Shaping a nanobody against a bacterial DUF4258 protein

A helical phenylalanine, flanked by aliphatic and polar side chains, marks the binding site on this target, a bacterial DUF4258 domain-containing protein. All structures and binding effects here are inferred by computation, not observed.

Target sequence: MNFRISQHALDEIQRRAIPFNLLKSVLEKPQQIIPEKNGRHAYQSQVDFGSGKFFLLRAIVADDNDPAVVVTVYRTRKIKKYWKTL

Starting nanobody: EVQLVESGGGLVQAGGSLRLSCAASGFTFKYSYDGWYRQAPGKQRVVVASIWVNGYTNYANSVKGRFTISRDNAKNTVYLQMNSLKPEDTAVYYCARHSLSGSGFDESWGQGTQVTVSS

Numbering runs sequentially along each chain, without an antibody scheme. Substitutions are always in the binder, and each variant is made from, and compared with, the best design so far.

S101 in CDR3 only grazes target I5 and L10. Does S101T enhance binding? No, predicted binding is greatly diminished, and no reliable complex emerges. The serine's slight contacts do not explain so large a loss.

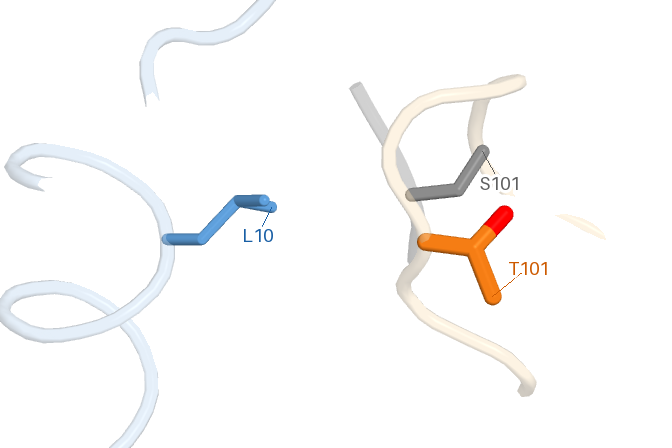
S101T overlaid on the earlier pose near target L10, with the old side chain gray, the new one orange and the target blue. The close-ups each come from a single predicted structure, whose polar contacts are dashed; the text goes by what most predictions agree on, which may be fewer bonds.

Y31 in CDR1 hydrogen-bonds to target Q7 and D11, N54 in CDR2 touches target Q14, and F105 in CDR3 covers target F20, L23 and K24. Does binding survive Y31V/N54Q/F105N intact? No, it is predicted to weaken sharply, with no convincing placement. Losing two aromatic rings is a plausible cause.

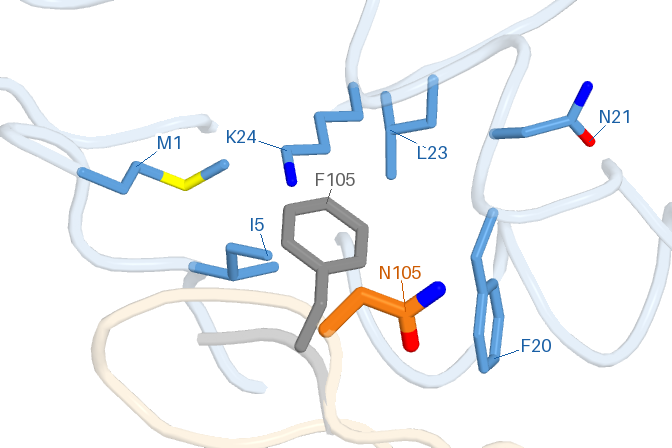
F105N overlaid on the earlier pose near target I5, F20, L23 and K24.

H98 in CDR3 rests against target F20. Does H98Y undermine what the starting design does well? Yes, predicted binding suffers. Tyrosine still meets target F20, and binder F105 picks up target I5, so the contacts leave the decline unexplained.

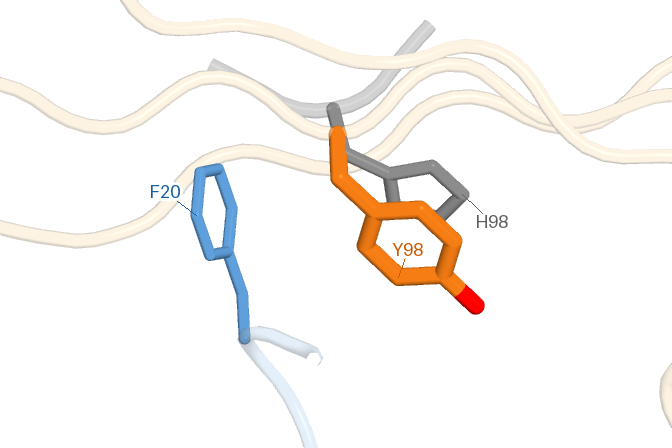
H98Y beside target F20.

Y33 in CDR1 lies against target P19 and F20 and hydrogen-bonds to the latter's backbone, while N54 and Y56 in CDR2 touch target Q14 and A17, respectively. How does affinity change with Y33I/N54D/Y56V? Predicted affinity falls steeply, and the binder finds no dependable position. Short branched side chains may cover this surface poorly.

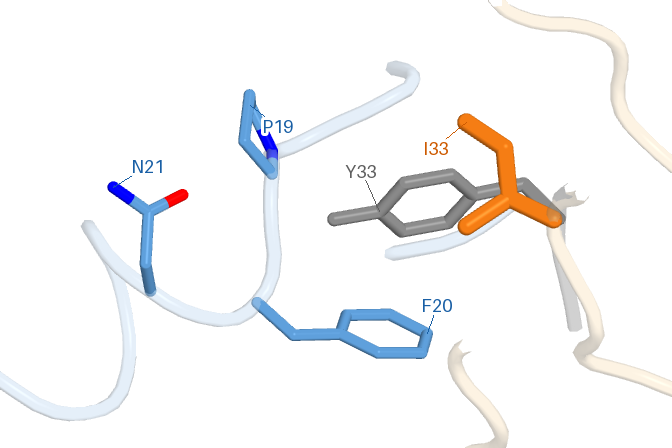
Y33I overlaid on the earlier pose near target P19, F20 and N21.

Binder H98 and F105 share target F20, and binder S101 skims target I5 and L10. Is H98Y/S101T/F105W worth synthesizing for tighter binding? Yes, likely: predicted binding improves greatly, and all three substitutions carry forward. Y98 meets target F20 and K24, W105 spans target F3, F20, K24 and L27, and binder Y33 shifts its hydrogen bond to target N21. H98Y and S101T each lose alone, so the broader indole, by itself or with them, probably fits this largely hydrophobic patch better.

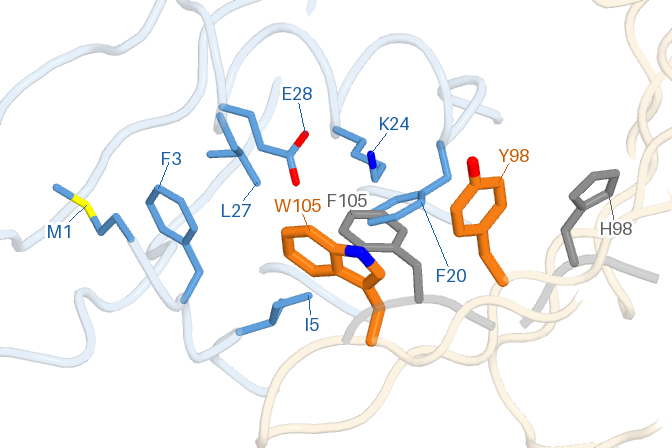
F105W and H98Y near target F3, F20, K24 and L27.

In CDR2, W52 contacts target I13, Q14, A17, I18 and F20, and N54 touches target Q14. L100 in CDR3 nestles among target I5, L10, I13 and F20. Would I regret ordering W52S/N54F/L100D? Probably; predicted binding gets much worse, with no credible complex. Removing the indole and putting a charge among hydrophobic residues are both likely costs.

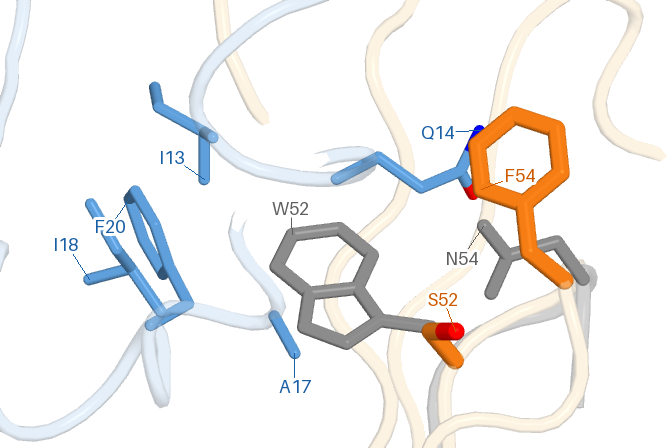
W52S and N54F overlaid on the earlier pose near target I13, Q14, A17 and F20.

G102 in CDR3 forms a backbone-to-backbone hydrogen bond with target I5. Does G102Q enhance binding? Yes, predicted binding is enhanced, and Q102 is kept. The backbone bond persists while the new side chain leans on target Q7 and hydrogen-bonds to it, probably adding a second anchor. Framework N61 also gains contact with target G50 and S51.

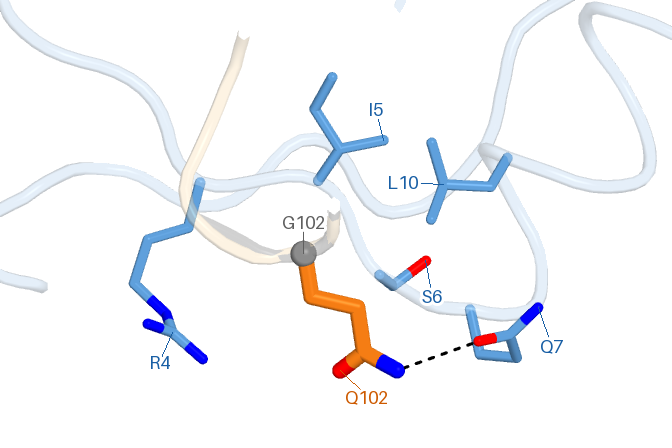
G102Q beside target I5, S6 and Q7.

Binder L100 sits against target I5, L10, I13 and F20. Does binding survive L100Y intact? No, modelled binding weakens severely. Tyrosine leaves target I5 and L10, reaching target L23 and hydrogen-bonding to the backbone of target I18 and F20. Binder W52 loses its own bond to target I18, suggesting that the larger ring crowds a neighbor.

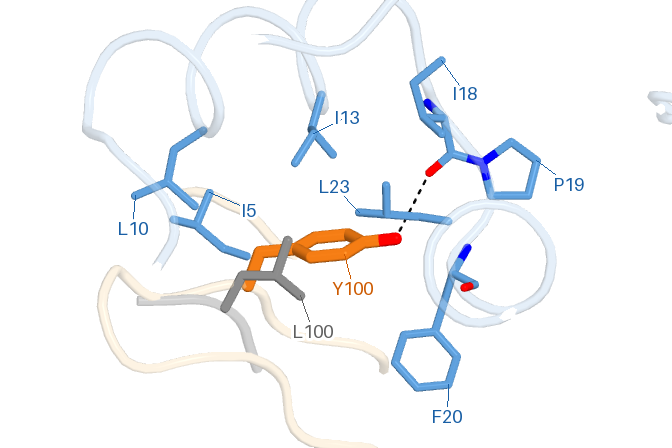
L100Y among target I5, L10, I13, I18, F20 and L23.

Binder Y33 hydrogen-bonds to target N21, Y98 contacts target F20 and K24, and G104 in CDR3 brushes target F3, R4 and I5. Does Y33L/Y98F/G104A undermine the best design so far? Yes, badly, by prediction. L33 loses the bond, F98 loses target K24, and A104 makes no lasting contact. Binder W52 and Q102 each drop a hydrogen bond too, so the disturbance seems to spread.

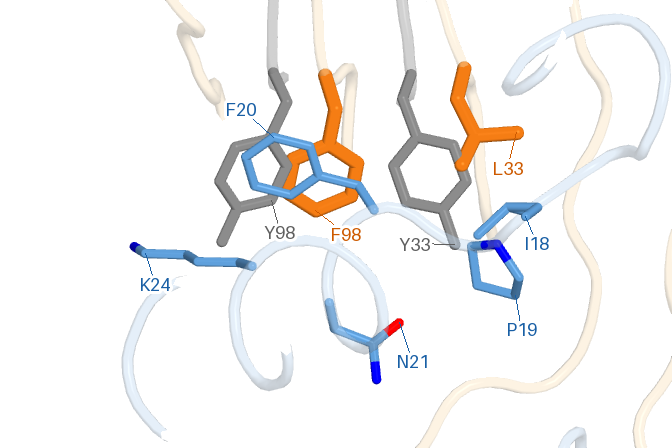
Y33L and Y98F near target P19, F20, N21 and K24.

Binder Y31 hydrogen-bonds to target Q7 and D11, and Y33 to target N21, while S103 in CDR3 grazes target F3 and R4. What happens to affinity with Y31M/Y33F/S103I? Predicted affinity falls sharply. M31 and F33 retain some packing but none of those bonds, and binder Q102 loses its backbone link to target I5. These polar losses together may account for the fall.

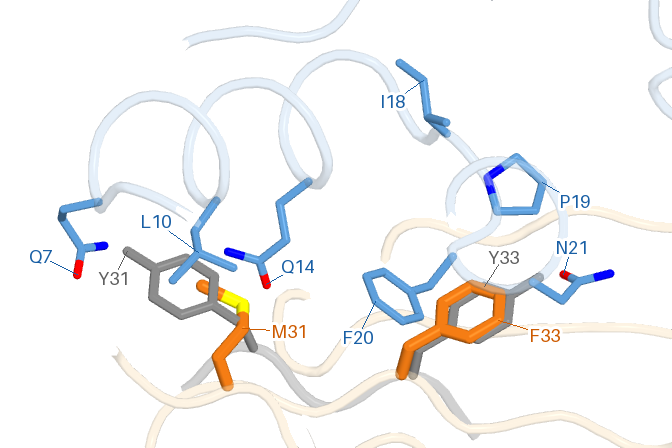
Y33F and Y31M near target Q7, L10, Q14, F20 and N21.

Binder Y33 contacts target P19, F20 and N21, W105 spans target F3, F20, K24 and L27, and E107 in CDR3 just reaches target K24. Is Y33F/W105I/E107V worth making for tighter binding? No, it is expected to bind far worse, and it cannot be placed reliably. Isoleucine may be too small for the indole's patch, though its effect is not isolated.

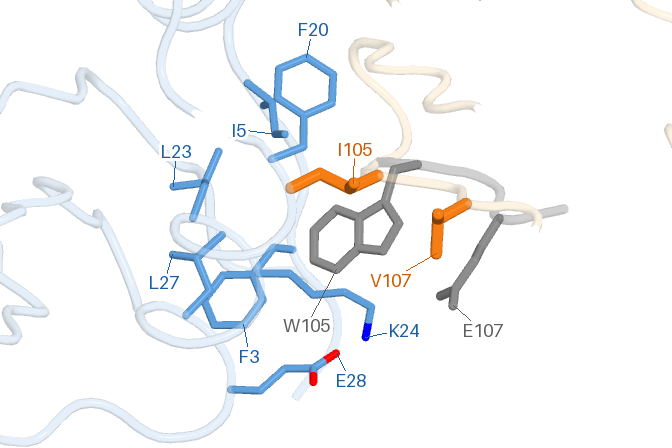
W105I and E107V overlaid on the earlier pose near target F3, F20, K24 and L27.

S32 in CDR1 has no consistent partner, while in CDR2 V53 skims target Q14 and Y56 rests on target R15 and A17. Would I regret ordering S32T/V53T/Y56G? No, predicted binding improves, and this becomes the best design so far. The new residues make only glancing contacts, but binder Y33 and framework Y37 now press against target N21, and framework V47 meets target F49. The binder may be settling into a better position.

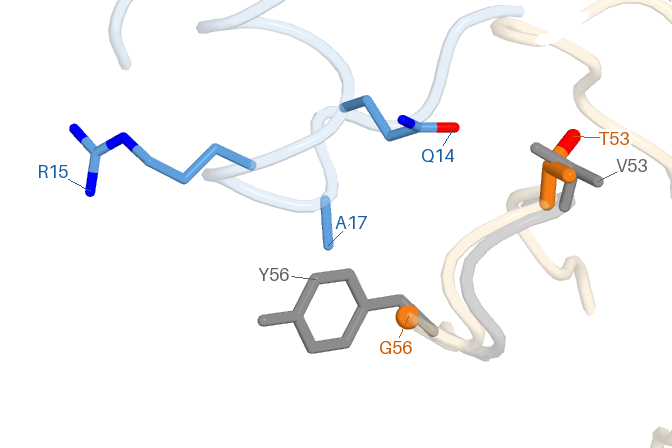
Y56G and V53T near target Q14, R15 and A17.

Binder T53 grazes target Q14, Q102 hydrogen-bonds to target I5 and Q7, and S103 brushes target F3 and R4. Does T53S/Q102L/S103R enhance binding? No, predicted binding is much diminished. S53 gains a hydrogen bond to target Q14, but L102, though keeping the backbone link, cannot bond to target Q7. That loss and reduced packing on target D11 and N21 may outweigh the gain.

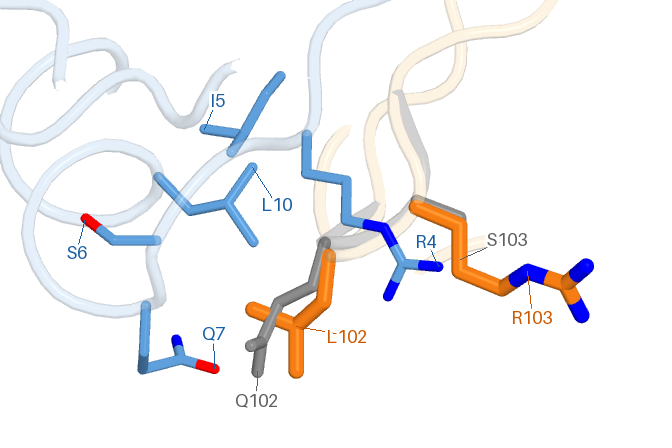
Q102L and S103R near target R4, I5, S6, Q7 and L10.

Binder Y33 hydrogen-bonds to target N21, S103 lightly touches target F3 and R4, and D106 in CDR3 has no stable contact. Does binding survive Y33F/S103R/D106T intact? Yes, it is predicted to stay about the same, and the variant is not adopted. F33 still covers target P19, F20 and N21, suggesting that here the ring matters more than the hydroxyl.

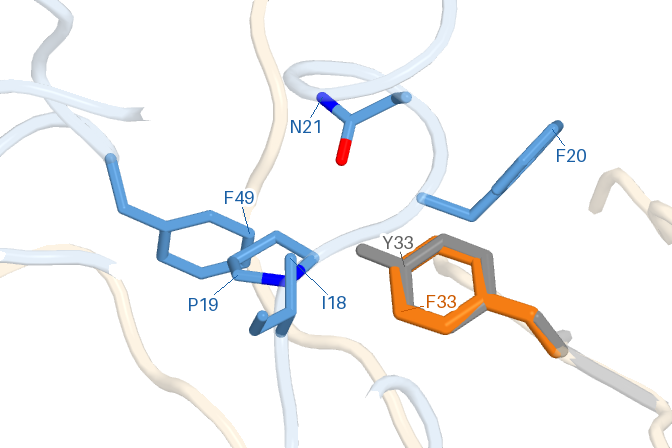
Y33F beside target P19, F20 and N21.

In CDR2, N54 and N58 hydrogen-bond to the backbone of target Q14 and A17, respectively, and Y59 grazes target F49. Does N54L/N58M/Y59M undermine the best design so far? Yes, computed binding declines. L54 touches target Q14 and M58 meets target P19 and F49, but both hydrogen bonds vanish. Nonpolar contact seems a poor replacement for them.

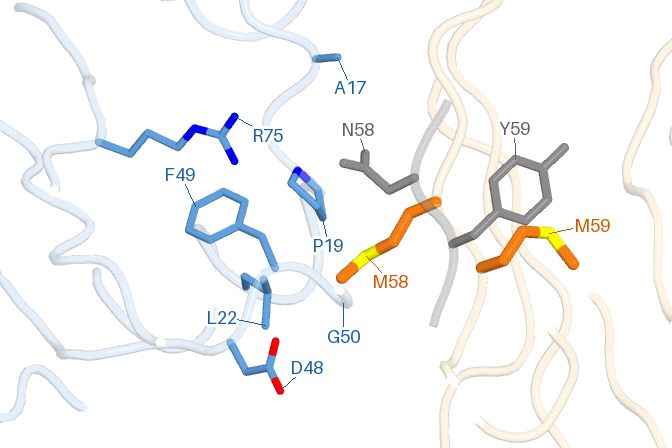
N58M and Y59M near target A17, P19, F49 and G50.

K30 in CDR1 skims target Q14, Y31 engages target Q7, L10, D11 and Q14, and Y59 brushes target F49. How does affinity respond to K30R/Y31V/Y59K? Predicted affinity falls. R30 and K59 stay peripheral, while V31 keeps only target Q14. Valine lacks tyrosine's reach and hydroxyl, a likely reason for the drop.

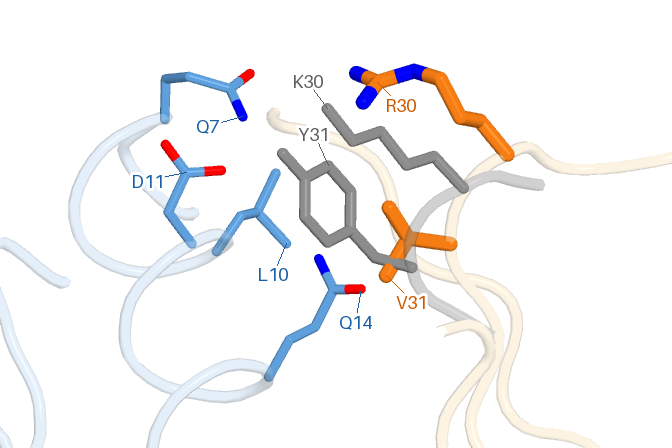
Y31V and K30R near target Q7, L10, D11 and Q14.

Binder Y59 makes only faint contact with target F49. Is Y59M alone worth synthesizing for tighter binding? Probably not; predicted binding looks unchanged, and tyrosine stays. Methionine is just as marginal, which points to the asparagine substitutions as the likelier cost in N54L/N58M/Y59M.

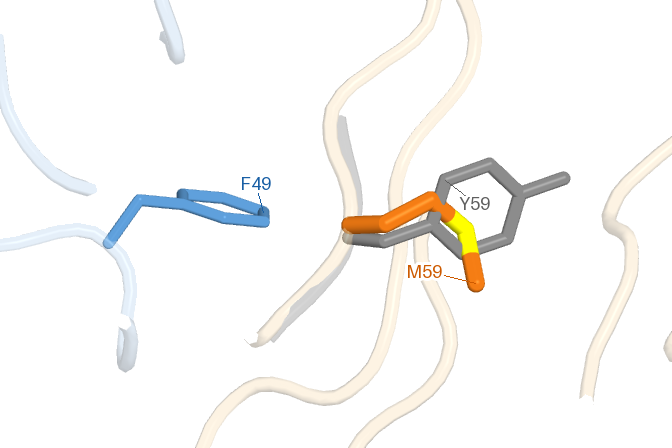
Y59M beside target F49.

Binder Y33 covers target P19, F20 and N21, S50 in CDR2 abuts target F49, and T53 grazes target Q14. Would I regret ordering Y33I/S50K/T53Q? Probably; predicted binding gets far worse, with no trustworthy complex. Losing the ring or forcing a long, charged lysine into serine's space could be responsible.

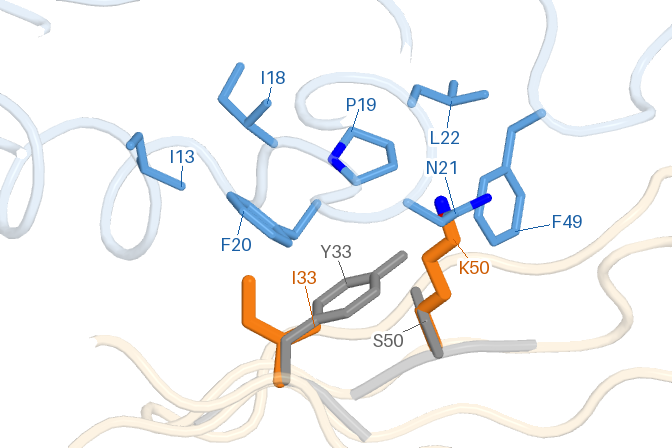
Y33I and S50K overlaid on the earlier pose near target P19, F20, N21 and F49.

The best design overall carries S32T/V53T/Y56G/H98Y/S101T/G102Q/F105W. It is predicted to bind far better than the start, through a confidently modelled interface.

Final sequence: EVQLVESGGGLVQAGGSLRLSCAASGFTFKYTYDGWYRQAPGKQRVVVASIWTNGGTNYANSVKGRFTISRDNAKNTVYLQMNSLKPEDTAVYYCARYSLTQSGWDESWGQGTQVTVSS

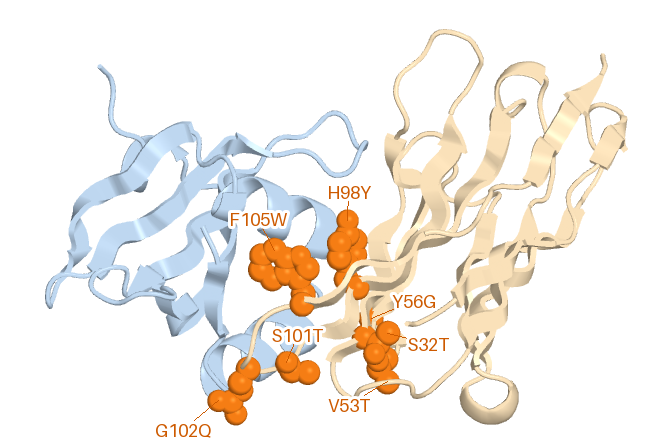
The final complex, with the target pale blue, the binder pale orange and side chains that differ from the start as orange spheres.

The predictions favor a binder that surrounds target F20 with aromatic rings at 33, 52, 98 and 105, the last a tryptophan reaching target F3 and L27, plus a compact leucine at 100. Around this core they favor polar partners: Y31 for target Q7 and D11, Q102 for target Q7 and the I5 backbone, and asparagines at 54 and 58 for the backbone of target Q14 and A17. In the final model, binder E107 also forms a salt bridge with target K24, and binder V47 and S50 meet target F49.

Binder positions 59, 103 and 106 appear more tolerant, and 56 needs no ring. The predictions disfavor tyrosine at 100 and, less certainly because the substitutions come in groups, charge at 50 or 100, nonaromatic residues at 31, 33, 52 or 105, and nonpolar replacements for the hydrogen-bonding amides. They favor Y98 and T101 together with W105, but neither alone.